Designing a minibinder against an immunity protein 30 domain

The target was an immunity protein 30 domain-containing protein, and the sequence used may represent a single domain of it. Its binding site was a mostly helical surface, with hydrophobic side chains lying beside a group of acidic ones.

Target sequence: MTIGNVYSGEWSSVKEAENNFLFAKHYFRKSHDFFEKILLIINNVSEQGAVLRFIRDEDFDNSHLEILIPIVIDIAVDGNIDNFHFARDVLIKNSKNNIVRDGLTSIFDELIISRDEYMYRRVAELLIFLSYNDLRERLMDECKKSNNDDIKEIYSDFIKKYNIS

Starting binder, 75 residues long: NLLNKARELHMEIRKVLRKMPLTEEEKEIVADYLDESVKLILKAAEDEPDKEKVSKEYERIKKKVDELKEKVKSR

All structures and binding effects described here were computed rather than measured, and they may be mistaken.

The starting binder met the site with two helices. On helix 1, R7 hydrogen-bonded to the backbone of target E66, H10 rested against target I71, and M11 lay across target I71 and D74. Basic residues followed. Binder R14 hydrogen-bonded to target N43 and formed a salt bridge with target D74, K15 paired with target E110, R18 with target D74 and D78, and K19 with target D78. Helix 2 mainly supplied packing, with L34 against target N43, D35 against target L40, V38 against target L39 and L40, I41 against target I67, and L42 against target F35, E36 and L39. A script chose the edits, and each candidate was compared with the parent sequence, meaning the best design up to that point.

The first candidate carried R14N+R18K, and the pair was predicted to be strongly affinity-reducing. In the parent sequence, these helix 1 arginines together engaged target N43, D74 and D78, but the edited binder could not be placed on the target with confidence. Asparagine is short and uncharged, while lysine keeps the charge but lacks arginine's broad, hydrogen-bonding guanidinium group. Either change could have been responsible.

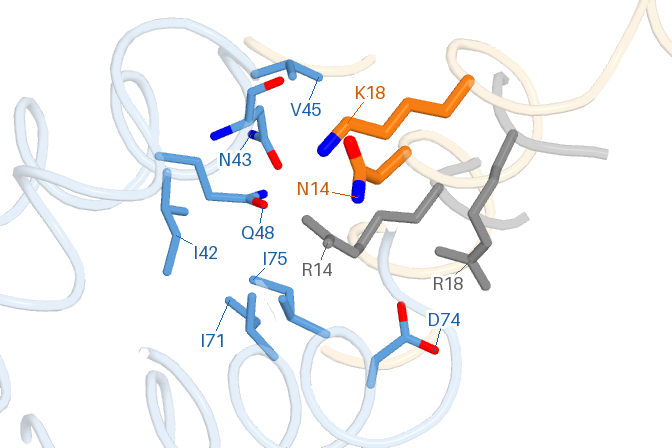
R14N+R18K near target N43, I71 and D74, with old side chains in gray, new ones in orange and target residues in blue. In every panel, a dashed line is a polar contact in that particular model; the text goes by what most predictions agree on, which may be fewer bonds.

The I41T+L42W variant was predicted to bind the target far worse. On helix 2, I41 had covered target I67 and L42 had fitted against target F35, E36 and L39. No reliable bound arrangement emerged for the variant. Threonine offers less hydrophobic surface and tryptophan needs much more room, so lost packing and crowding were both plausible causes.

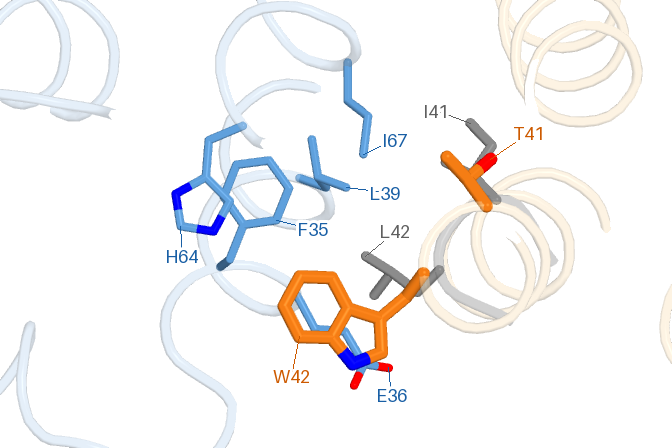
I41T+L42W beside target F35, E36, L39 and I67.

With R18K+I41F, the binder was expected to hold the target far less avidly. The edits altered both the helix 1 arginine that paired with target D74 and D78 and the helix 2 isoleucine that touched target I67, and the resulting complex was too uncertain to show new contacts. Preserving charge at one position and hydrophobicity at the other was not enough, which suggested that shape mattered at one or both.

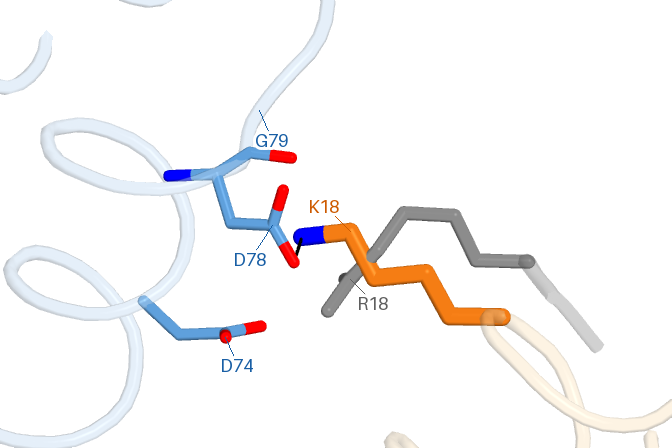
The R18K edit with target D74, D78 and G79.

D35A+L42F on the binder sent predicted binding sharply down from that of the parent sequence. Alanine shortened the helix 2 side chain next to target L40, and phenylalanine put a rigid ring where leucine had met target F35, E36 and L39. Again there was no dependable placement. Both aromatic replacements of binder L42 had now fared badly, hinting at limited space, although neither was tested alone.

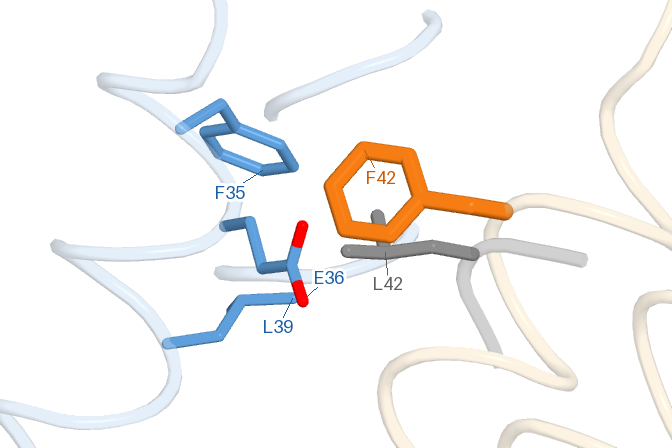
The L42F edit with target F35, E36 and L39.

The D35R variant probably bound the target better, according to the prediction. Like the aspartate before it, this helix 2 arginine leaned on target L40. Its longer hydrocarbon stem could suit a leucine, and its charge could suit a generally acidic site. However, binder R18 lost its packing against target D78 and binder L42 its contact with target L39, so the contacts did not readily explain the gain. D35R was carried into the parent sequence.

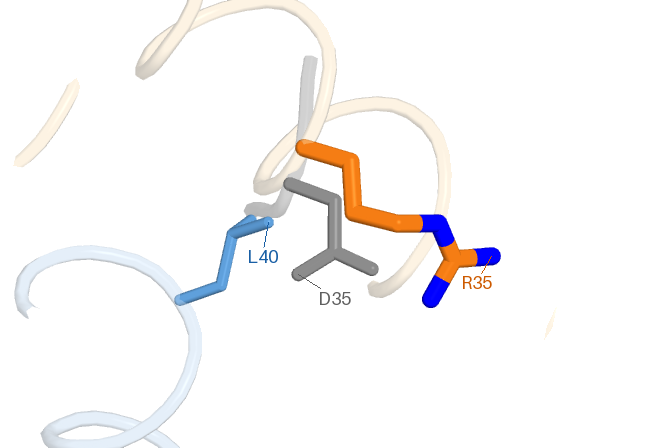
D35R next to target L40.

Modelled in complex with the target, the H10N variant seemed no different as a binder. Histidine on helix 1 had rested on target I71, which the smaller asparagine only grazed. Nearby, binder R14 gave up its hydrogen bond to target N43 and its salt bridge with D74, instead bonding to the backbone of target L39 and settling against I71. That rearrangement may have compensated. The edit was not kept.

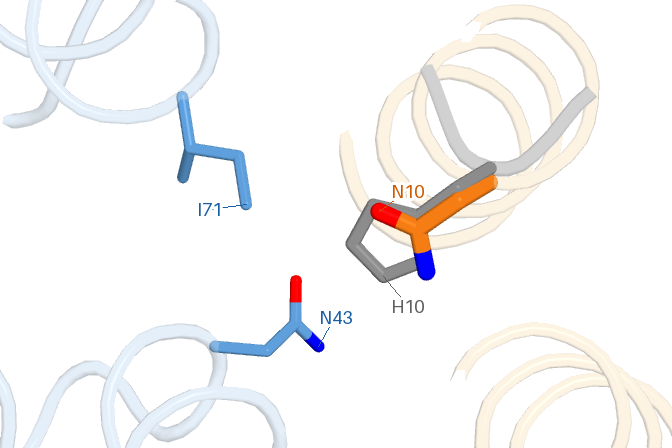
H10N with target N43 and I71.

The edit R7Y was computed to be strongly affinity-reducing. In the parent sequence, this helix 1 arginine hydrogen-bonded to the backbone of target E66 and lay against I67. Tyrosine instead contacted target P70 and bonded to its backbone. The new contacts apparently did not replace the old, perhaps because a flexible, positive side chain better suited the area around the acidic E66.

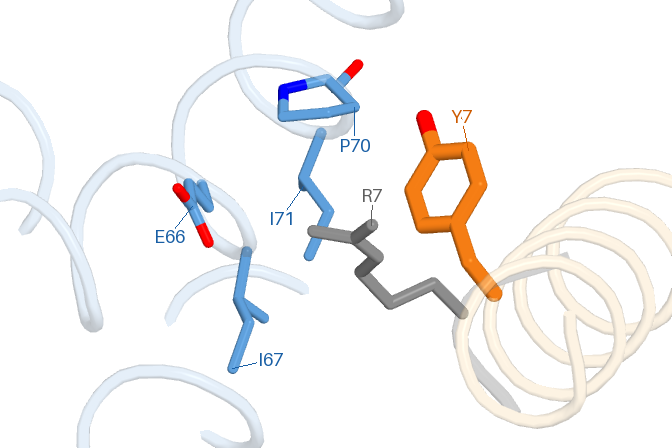
R7Y among target E66, I67, P70 and I71.

The L3F variant was predicted to bind the target better. Leucine, near the start of helix 1, had made no lasting contact, whereas phenylalanine reached target I67. The larger ring plausibly extended the hydrophobic interface without sacrificing an existing interaction. L3F joined D35R in the parent sequence.

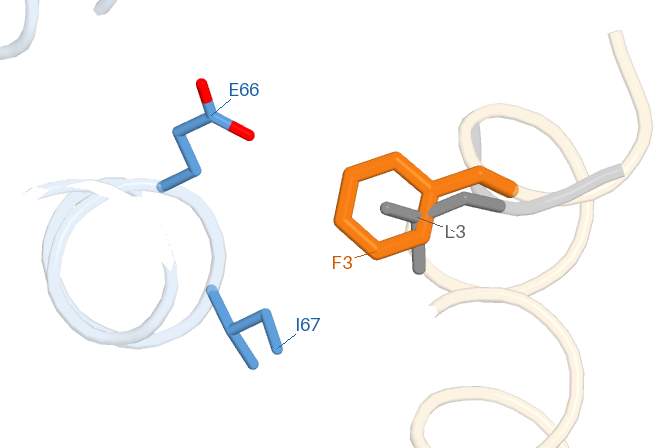
L3F beside target E66 and I67.

With R14H+K39Y, the modelled binder appeared to bind far less avidly. Binder R14 had engaged target N43 and D74, while K39 on helix 2 formed a salt bridge with target E36 in this parent sequence. The variant had no trustworthy bound position. Both edits exchanged a long, positive side chain for a largely neutral ring near an acidic partner, and their effects could not be separated.

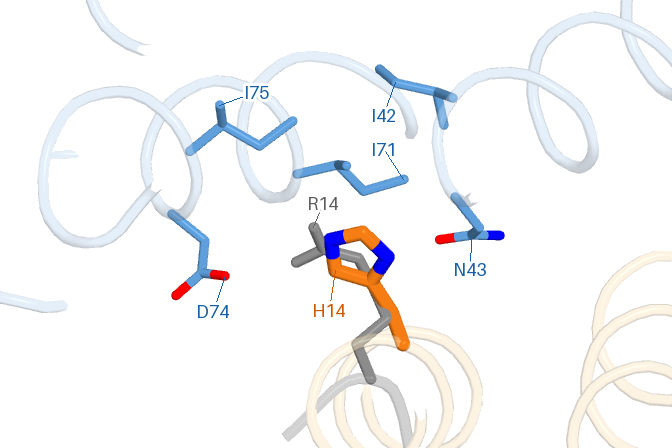
The R14H edit with target I42, N43, I71 and D74.

D47E on the binder left predicted binding level with the parent sequence. This loop position had no steady contact with the target as either residue, so lengthening the side chain while keeping its charge presumably changed little. Aspartate was retained.

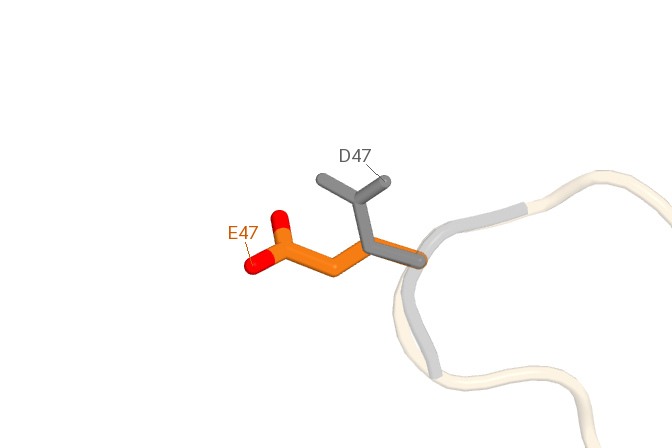
D47E, with no target residue near enough to be drawn.

The K64A variant probably bound about equally well, as computed. Position 64 lay on binder helix 3, and neither lysine nor alanine engaged the target. A positive charge outside the interface thus seemed dispensable for binding, but its removal offered no advantage and was not adopted.

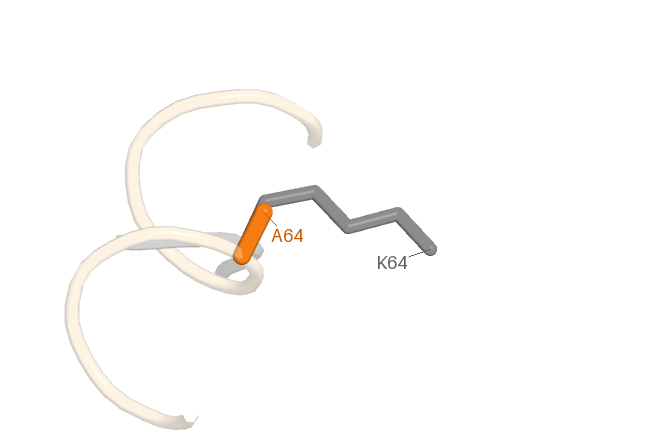
K64A, with no target residue within drawing range.

In its modelled complex, the M11L+E59D variant seemed neither stronger nor weaker. Methionine on helix 1 had touched target P70, I71 and D74, and leucine kept only the nonpolar partners, P70 and I71. Position 59 on helix 3 made no stable target contact before or after. Elsewhere, binder L42 regained target L39, while binder R14 stopped packing against target N43. The parent sequence stayed as it was.

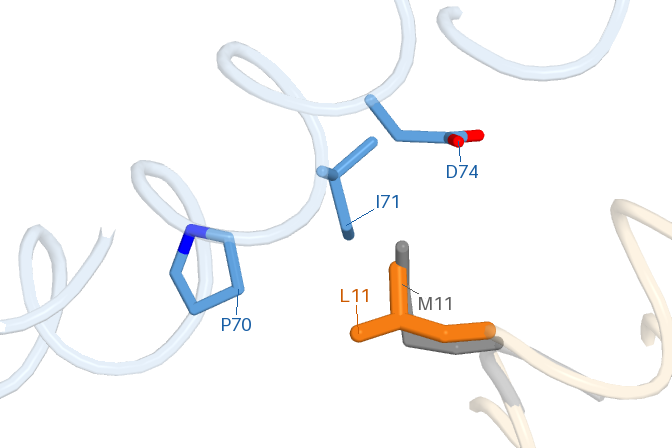
The M11L edit with target P70, I71 and D74.

The pair H10N+R35D was predicted to be affinity-neutral. Binder N10 again scarcely reached target I71, while the restored D35 kept the contact with target L40 and added a hydrogen bond to N43. Binder R18 and L42 recovered their packing against target D78 and L39, respectively, but R14 lost its packing against target N43 and its salt bridge with D74. Gains and losses may have cancelled, and the candidate was set aside.

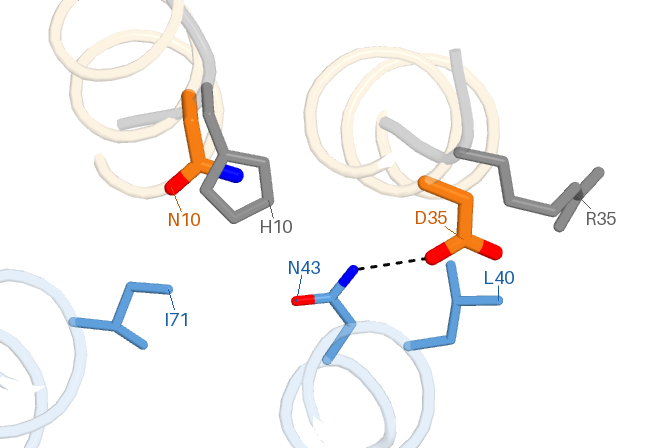
H10N+R35D with target L40, N43 and I71.

The R14E variant was computed to bind the target far worse. Arginine had bonded to target N43 and paired with D74, and with glutamate no convincing complex was found. Repulsion from D74 was a likely contributor. Loss of the salt bridge alone seemed an insufficient explanation, since both H10N candidates had lost it at no net cost. As the candidates with asparagine or histidine at position 14 had also fared badly, the position seemed to call for arginine's combination of reach, charge and hydrogen bonding.

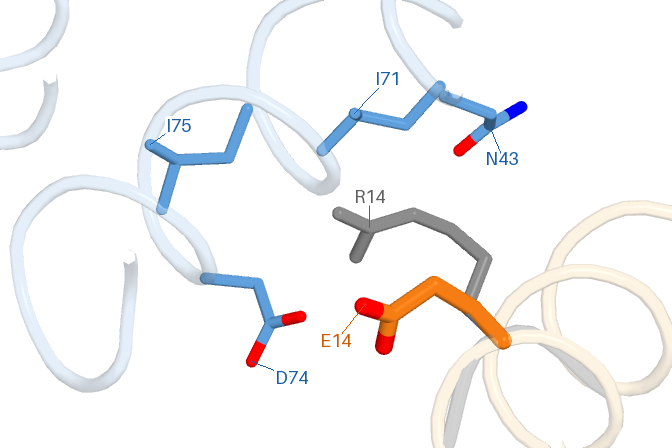
R14E laid onto the earlier design's pose, with target N43, I71, D74 and I75.

With R18L, the binder was expected to bind less avidly. The arginine's salt bridges to target D74 and D78 disappeared, and leucine found no steady partner in their place. This single edit supported the inference that the acidic patch favored a positive side chain here over a hydrophobic one.

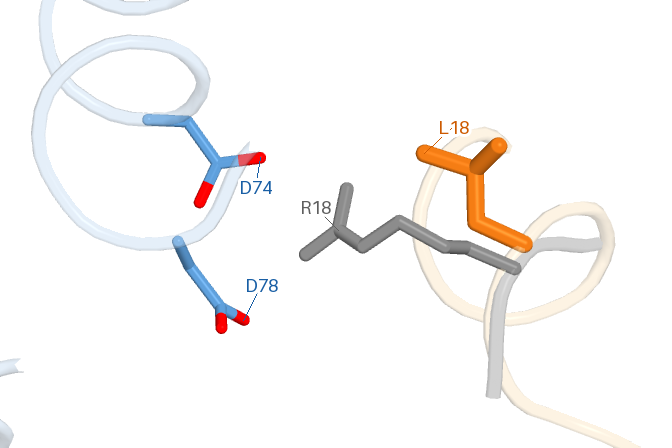
R18L with target D74 and D78.

M11L+R35D on the binder raised predicted binding above that of the parent sequence. Leucine sat against target P70 and I71 without methionine's contact to D74, and aspartate stayed against target L40 while hydrogen-bonding to N43. Binder R14 traded its packing against target N43 for a hydrogen bond to the backbone of target I42. Binder R18 closed onto target D78, and binder L42 onto target L39. Each edit had earlier appeared in a neutral pair, and arginine had once improved on aspartate at position 35, so the benefit seemed to depend on the combination and its background. Both edits were carried forward.

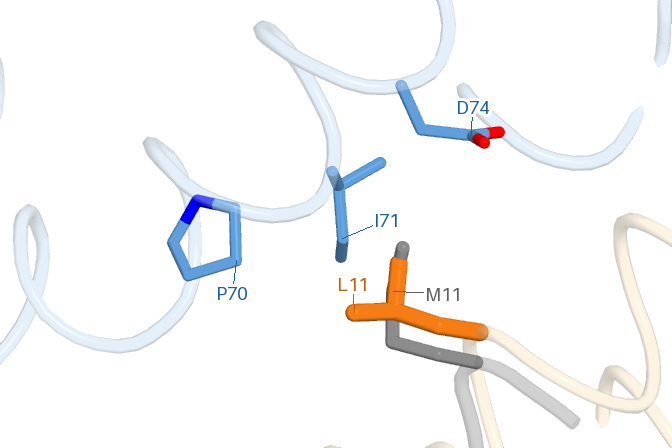
The M11L edit beside target P70, I71 and D74.

The R7F+K15Y variant probably bound far worse, by the prediction. On helix 1, R7 had bonded to the backbone of target E66 and K15 had paired with target E110. The variant could not be positioned reliably. A phenylalanine side chain cannot donate that hydrogen bond, and neutral tyrosine cannot form that salt bridge. The result agreed with R7Y, but left the separate cost of K15Y unknown.

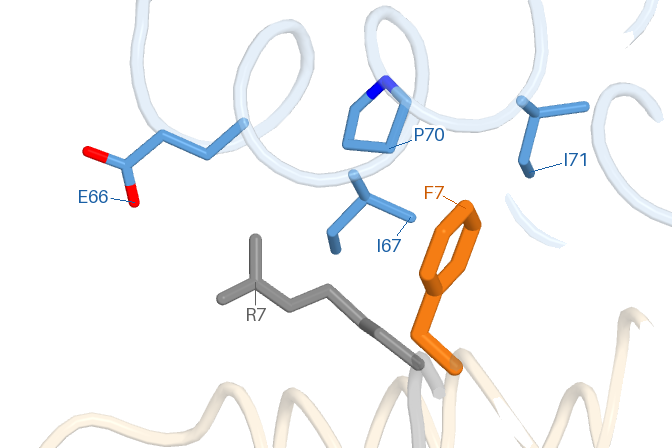
The R7F edit with target E66, I67, P70 and I71.

The best design overall was the one produced by M11L+R35D. Because position 35 had returned to aspartate, it differed from the start only by L3F+M11L. It was predicted to bind far better than the starting design, and its interface was modelled with confidence.

Final sequence: NLFNKARELHLEIRKVLRKMPLTEEEKEIVADYLDESVKLILKAAEDEPDKEKVSKEYERIKKKVDELKEKVKSR

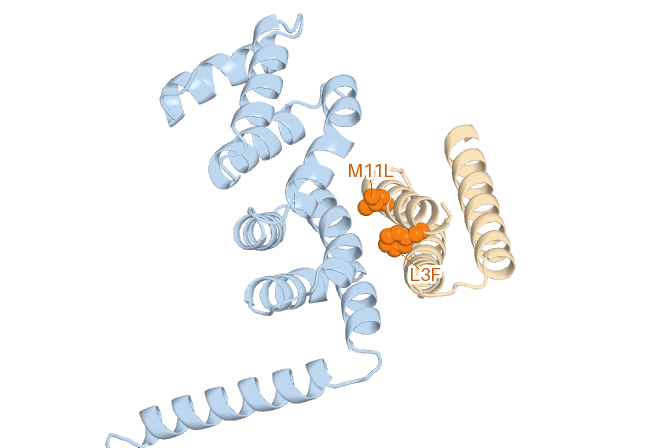
The whole final complex, with the target in pale blue, the binder in pale orange and the side chains changed by L3F+M11L as orange spheres.

Taken together, the predictions favored a binder whose helix 1 offered both hydrophobic and basic side chains. Binder F3 and L11 covered target I67, P70 and I71, with H10 in a more replaceable role. Arginine was preferred at position 7 for the backbone of target E66, at 14 for target I42, N43 and D74, and at 18 for target D74 and D78. Binder K15 and K19 added salt bridges to target E110 and D78, although neither was tested alone.

On helix 2, the favored design kept the aliphatic L34, V38, I41 and L42 against the surface around target F35, L39, L40, N43 and I67. Position 35 accepted aspartate or arginine depending on context, and the isolated edits in the loop and helix 3 made little difference. The predictions argued against replacing the interface arginines of helix 1, especially with an aromatic residue at 7 or an acid at 14. More tentatively, since the evidence came from paired edits, they also argued against a polar residue at 41 and aromatic rings at 41 or 42.